Engineer: The target is a cupin domain-containing protein from Alphaproteobacteria, possibly just one domain of it.

Target sequence: MKKISVPDRLSGIDPTGPDILGQFAVSGSAMVGLVHIPAGSTDHFWERHGDGDEILYVLEGRACFTALSEDGSPTVKDAAPGDLLILARNEAHQAHIQKDLRLIFITPQEGNEAWTDDPSVTPRH

The starting design is a 64-residue minibinder: MKTITIRNYRVTEDGKTYTAFAFIDENGKELEVVRQTDEGAEVIAPEDFDKDLAELVGEVEIEY

Predicted structure:
């Protein structure tokens, strides 16, 4: 068993990327991690996970997630504390962060892509 | 202070293996279970999760 304190891990750290807490066994490898995402910081970021689904559990904040199906049709879901989201394999997704978001993620170890639709923003994943 | 515990299970059912994640609050109540198979991930009710078929393979406890 591993115990992790969110206040300790996030204290005094500027949001620069996810904090990886460990690995879980799945049909391959998956990482379990913690992230703090500032409000308005991800409006131009897109992600896709080629090796499996991503599972998010919202601890604090508020966001709106958009996922695109194979034909480009969007699905939009709100996220609030206690919500669990599943971001399906290969579906491109983006989040609009309304209140600073803190969440746990379970994400495939490999096959992950991130990009931006704004050339002034550097992708970090 | 709030706590969430995530338990990772390998489940064998009818010769097939799949992954499950249980999300547990500070009182030991199972809030949600995610079943992940070759066909994708889905949320299932904790009552539908048969722990007799499951092997605990990972666990983290997060205090927030």
């Amino acid at each position: 068993m591993k115990k992790i304190s969110v206040p300790d891990r996030l204290s005094g750290i500027d949001p620069t990327g996810p904090d990886i807490l460990g690995q879980f066994a799945v049909s391959g490898s998956a990482m379990v991690g913690l992230v703090h995402i500032p409000a308005g910081s991800t409006d131009h970021f897109w992600e896709r996970h080629g090796d499996g689904d991503e599972i998010l559990y919202v601890l604090e904040g508020r966001a709106c997630f958009t996922a695109l199906s194979e034909d480009g049709s969007p699905t939009v879901k709100d996220a609030a504390p206690g919500d669990l989201l599943i971001l399906a394999r290969n579906e491109a997704h983006q989040a609009h962060i309304q209140k600073d978001l803190r969440l746990i993620f379970i994400t495939p170890q490999e096959g992950n892509e991130a990009w931006t639709d704004d050339p002034s923003v550097t992708p970090r994943h | 202070m709030k706590t969430i515990t995530i338990r990772n299970y390998r489940v064998t059912e009818d010769g097939k293996t799949y992954t499950a994640f249980a999300f547990i609050d500070e009182n030991g109540k199972e809030l949600e279970v995610v079943r992940q198979t070759d066909e994708g991930a889905e949320v299932i009710a904790p009552e539908d999760f048969d722990k007799d078929l499951a092997e605990l393979v990972g666990e983290v406890e997060i205090e927030y």

Where does it sit?

Analyst: On a largely hydrophobic sheet that includes the target's Phe24, Ile55, Tyr57 and Leu84. The binder's last strand also pairs with the target's N-terminal strand. All structures and outcomes here are computed predictions, not measurements.

Engineer: Each variant is a change to the binder, judged against the current lead. Thr19, on strand 2, rests against the target's Val26. Is T19W predicted to bind better, worse or the same?

Analyst: About the same. Tryptophan reaches the target's Ala25 as well as Val26, but binder Phe23 loses touch with the target's Ile55, perhaps cancelling the gain.

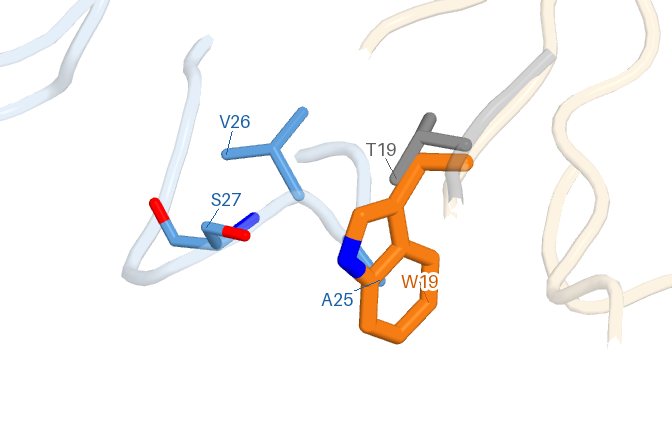
T19W beside the target's Ala25, Val26 and Ser27, with the old side chain gray, the new one orange and target residues blue. Only one of the repeated predictions is pictured each time, with dashes for its possible hydrogen bonds; the description keeps to bonds found in a majority of the models.

Engineer: Asp38, in a loop, has no steady target contact. Is D38E likely to hurt the interaction?

Analyst: No, it probably stays the same. The longer acid only grazes the target's Arg89, apparently too little to matter.

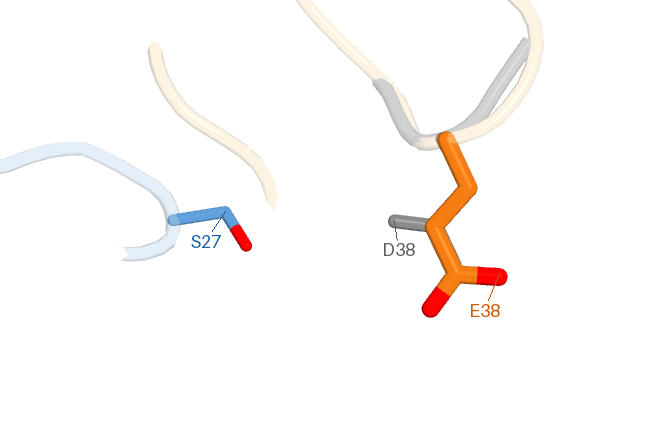
D38E with the target's Ser27.

Engineer: Glu32, on strand 3, just brushes the target's Leu84. Does E32H reduce affinity?

Analyst: No, predicted affinity increases, making this the current lead. Histidine lies against the target's Tyr57 and Leu84 and hydrogen-bonds to the backbone of Gly82. A ring with polar nitrogens likely suits this hydrophobic edge better than a carboxylate, even though binder Glu61 stops packing against the target's Lys3.

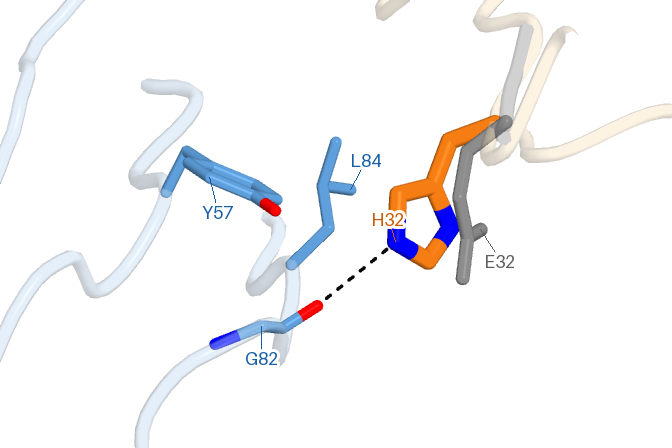
E32H with the target's Tyr57, Gly82 and Leu84.

Engineer: Binder Ile4, on strand 1, packs against the target's Tyr57, while Val57, on strand 5, skims the target's Ala25. How does I4F/V57E compare?

Analyst: Far worse, by prediction. The binder shifts, putting Phe4 on the target's Glu70, Asp71 and Gly72, and Glu57 faintly against its His44 and Asp117. Binder His32 loses its hold on Tyr57 and Gly82. Either the added bulk or the new charge could be responsible.

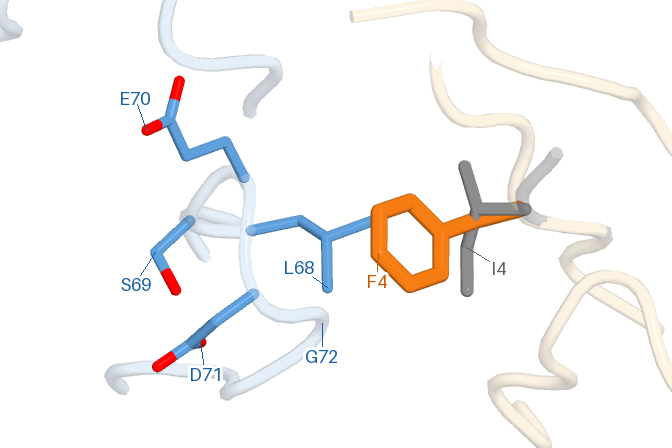
I4F with the target's Leu68 through Gly72, the old binder laid onto the new pose.

Engineer: Arg10, on strand 1, lightly touches the target's Ala25. Would R10D hurt?

Analyst: No, the modelled interaction holds steady. Aspartate is just as peripheral, so the charge here seems unimportant.

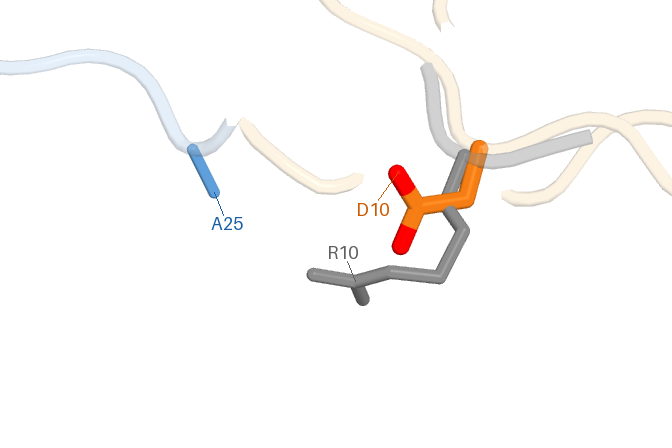
R10D with the target's Ala25.

Engineer: Phe49 sits in a loop, with no consistent target contact. Does F49L lower affinity?

Analyst: No, computed affinity rises, and F49L joins the current lead. Leucine makes no steady contact either, so the interface contacts don't explain the gain.

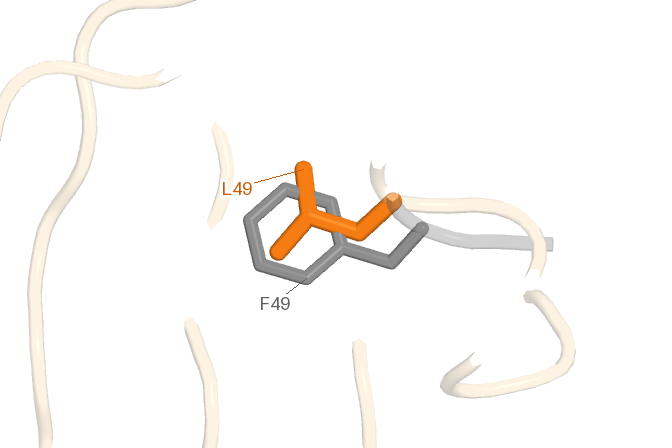
F49L, with no target residue close enough to draw.

Engineer: Glu42, on strand 4, grazes the target's Ile86. Glu63, on strand 5, packs and forms a salt bridge with the target's Lys3, and pairs with the backbone of its Ile4 and Val6. Is E42K/E63L better, worse or the same?

Analyst: The same in the prediction. Lys42 stays marginal. Leu63 gives up the salt bridge but keeps the packing and backbone hydrogen bonds, suggesting that strand pairing matters more than the charge.

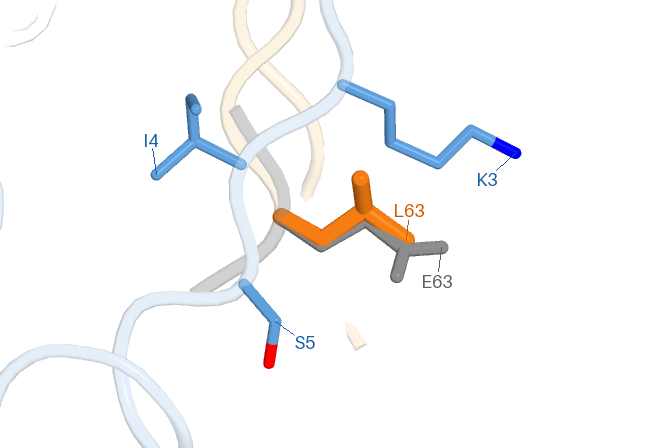
E63L with the target's Lys3, Ile4 and Ser5.

Engineer: Asn8, on strand 1, leans on the target's Phe24 and hydrogen-bonds to the backbone of its Ala25. Is N8A likely to hurt?

Analyst: Yes, it is predicted to. Alanine still meets Phe24 but has no amide for the hydrogen bond, the likely cause. Binder Gln36 also slips off the target's Val26.

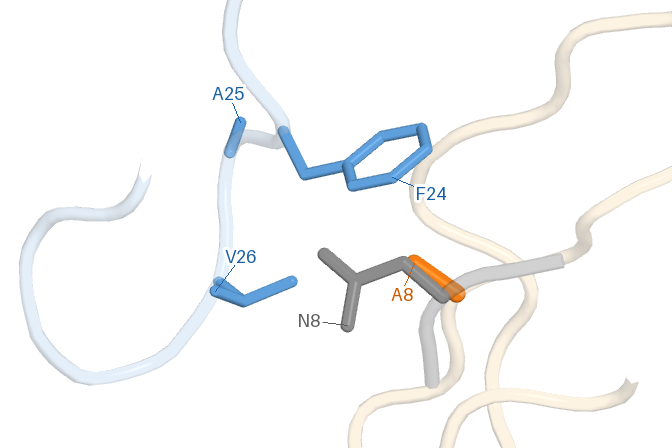
N8A with the target's Phe24, Ala25 and Val26.

Engineer: N8V/V43W changes that same asparagine plus Val43, on strand 4, which brushes the target's Leu84 and Ile86. Does affinity drop?

Analyst: Yes, predicted affinity falls sharply, and no reliable binding arrangement emerges. Valine cannot make the side-chain hydrogen bond either, and tryptophan may crowd the interface, but their effects can't be separated.

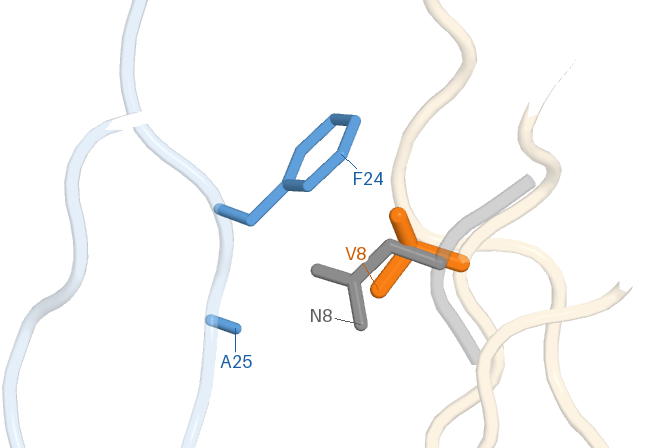
N8V with the target's Phe24 and Ala25, the variant laid onto the earlier design's pose.

Engineer: Val34, on strand 3, sits against the target's Ile55 and Leu84. Where does V34S rank?

Analyst: Its predicted binding is worse. The binder docks differently, with serine scarcely reaching the target's Thr66 and Val76. A small polar side chain probably covers the original hydrophobic patch poorly.

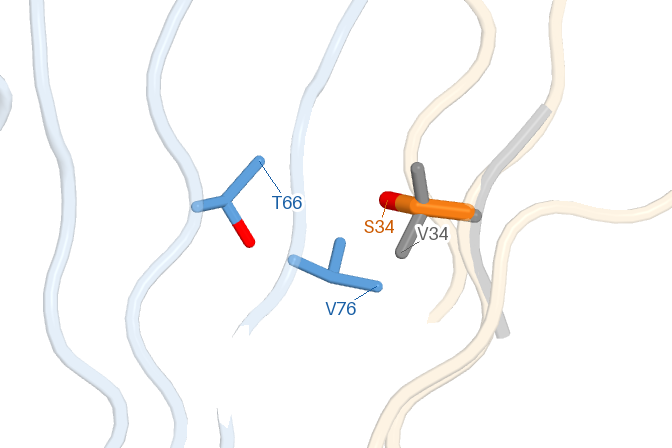
V34S with the target's Thr66 and Val76, the old binder laid onto the new pose.

Engineer: Glu59, on strand 5, packs against the target's Met1. Would E59K harm the interaction?

Analyst: No, it is expected to be about as strong. However, the pose changes, with Lys59 making a backbone hydrogen bond to the target's Asp117, so this says little about lysine at the original site.

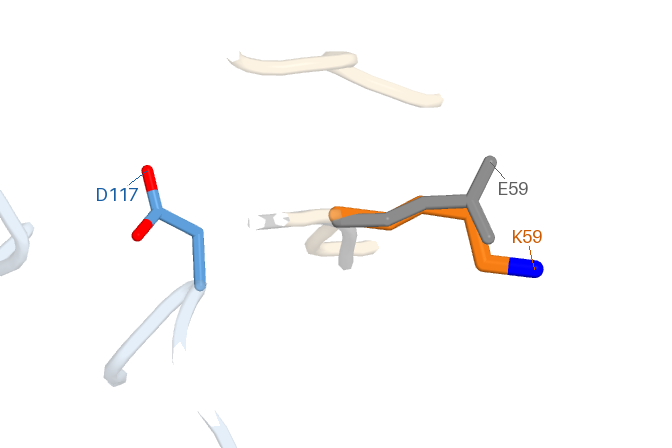
E59K with the target's Asp117, the old binder laid onto the new pose.

Engineer: V34L/G58E replaces the valine on the target's Ile55 and Leu84, and a strand 5 glycine that skims its Phe24. Does that reduce affinity?

Analyst: No, computed affinity seems steady, again in a different pose. Leu34 meets the target's Thr66, and Glu58 its Asp117. That doesn't show that leucine fits where valine sits.

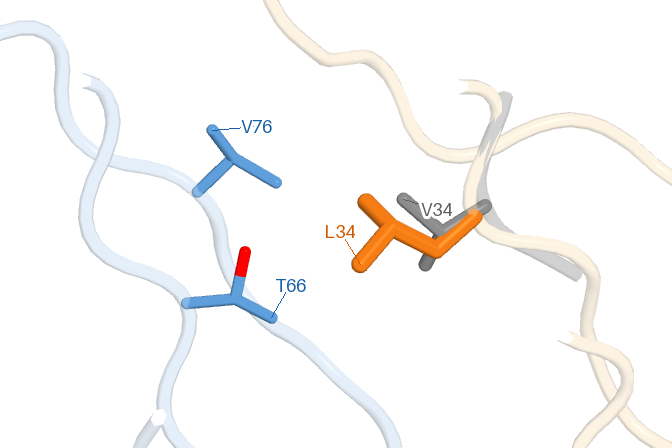
V34L with the target's Thr66 and Val76, the old binder laid onto the new pose.

Engineer: Back to Glu59, against the target's Met1. Is E59G better, worse or the same?

Analyst: Predicted to be the same. Glycine only brushes the target's Met1, Lys2 and Phe24, while binder Thr19 picks up the target's Ala25. The glutamate side chain looks dispensable.

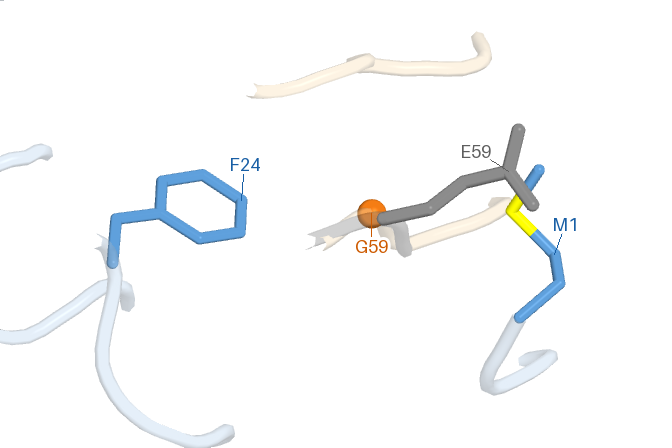
E59G with the target's Met1 and Phe24.

Engineer: Glu61, on strand 5, pairs with the backbone of the target's Lys2 and Ile4. Is E61D likely to hurt?

Analyst: No, the predicted interaction is little changed. Aspartate keeps the pairing, probably the essential part, and packs against the target's Met1 and Lys3, while binder Glu59 lets go of Met1.

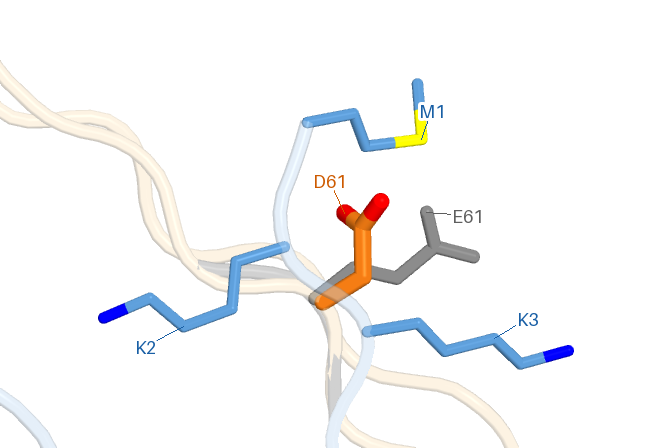
E61D with the target's Met1, Lys2 and Lys3.

Engineer: Val43 grazes the target's Leu84 and Ile86, and Val60, on strand 5, rests on its Phe24 and Val32. Does V43E/V60I weaken binding?

Analyst: No, modelled affinity increases, and both enter the current lead. Glu43 remains peripheral and Ile60 keeps valine's partners. Binder Glu59 gains a backbone hydrogen bond with the target's Lys2, while Glu63 stops packing against Lys3. Isoleucine may fill the space more snugly, but neither substitution can be credited alone.

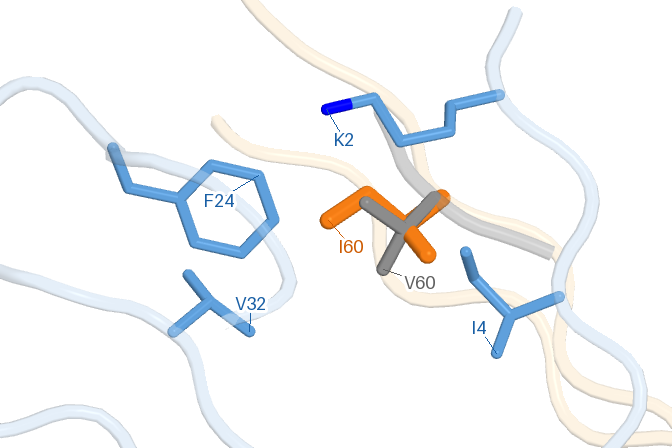
V60I with the target's Lys2, Ile4, Phe24 and Val32.

Engineer: On strand 4, Ala41 packs against the target's Asp53 and Ile86 and hydrogen-bonds to Asp53 through its own backbone. Glu42 brushes Ile86. How does A41Y/E42L compare?

Analyst: Better, by prediction, so it becomes the current lead. Tyr41 keeps alanine's contacts and adds the target's Ile55, while Leu42 hardly touches Ile86. Binder Gln36 loses the target's Val26. The ring plausibly covers more hydrophobic surface, though the pair is only assessed together.

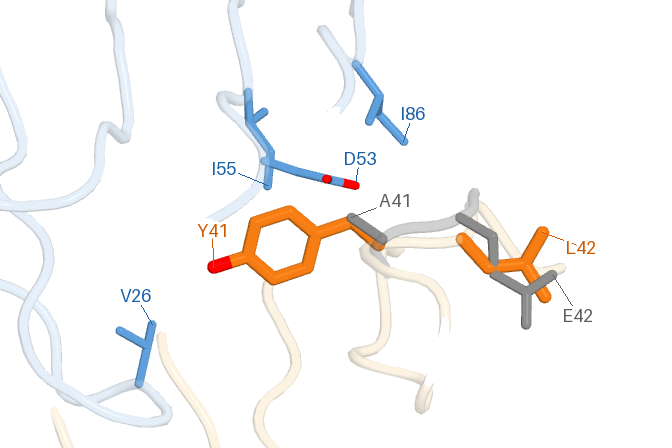
A41Y and E42L with the target's Val26, Asp53, Ile55 and Ile86.

Engineer: Which design is best overall?

Analyst: The one carrying E32H/A41Y/E42L/V43E/F49L/V60I. It has a confidently modelled interface and is predicted to bind far better than the start.

Final sequence: MKTITIRNYRVTEDGKTYTAFAFIDENGKELHVVRQTDEGYLEIAPEDLDKDLAELVGEIEIEY

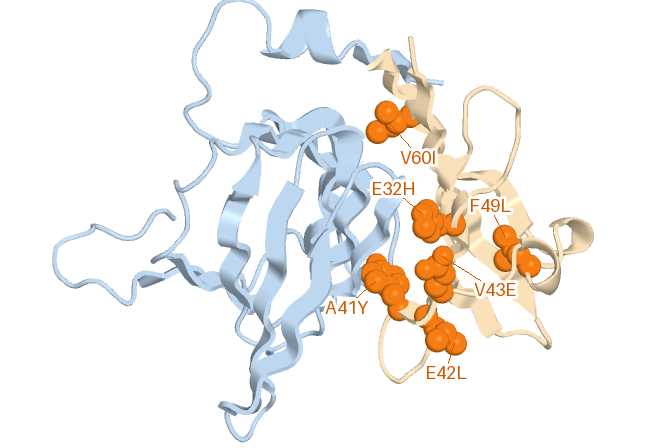
The final complex, with the target pale blue, the binder pale orange and side chains that differ from the start as orange spheres.

Engineer: So what does this target want from a binder?

Analyst: The predictions favor hydrophobic cover with well-placed hydrogen bonds. Binder Ile4, Phe23 and Val34 cover the target's Tyr57, Ile55 and Leu84 patch, while Ile6, Phe21 and Ile60 gather around its Phe24. Binder Asn8 and His32 supply polar side chains that reach the target's backbone. Tyrosine at 41 and isoleucine at 60 are favored, each alongside a partner substitution, and so is leucine at 49, for unclear reasons.

The binder's last strand should stay paired with the target's N-terminus, where backbone bonds seem to count more than the side chains at 59, 61 and 63. The predictions argue against losing Asn8, putting serine at 34, and the combinations I4F/V57E and N8V/V43W.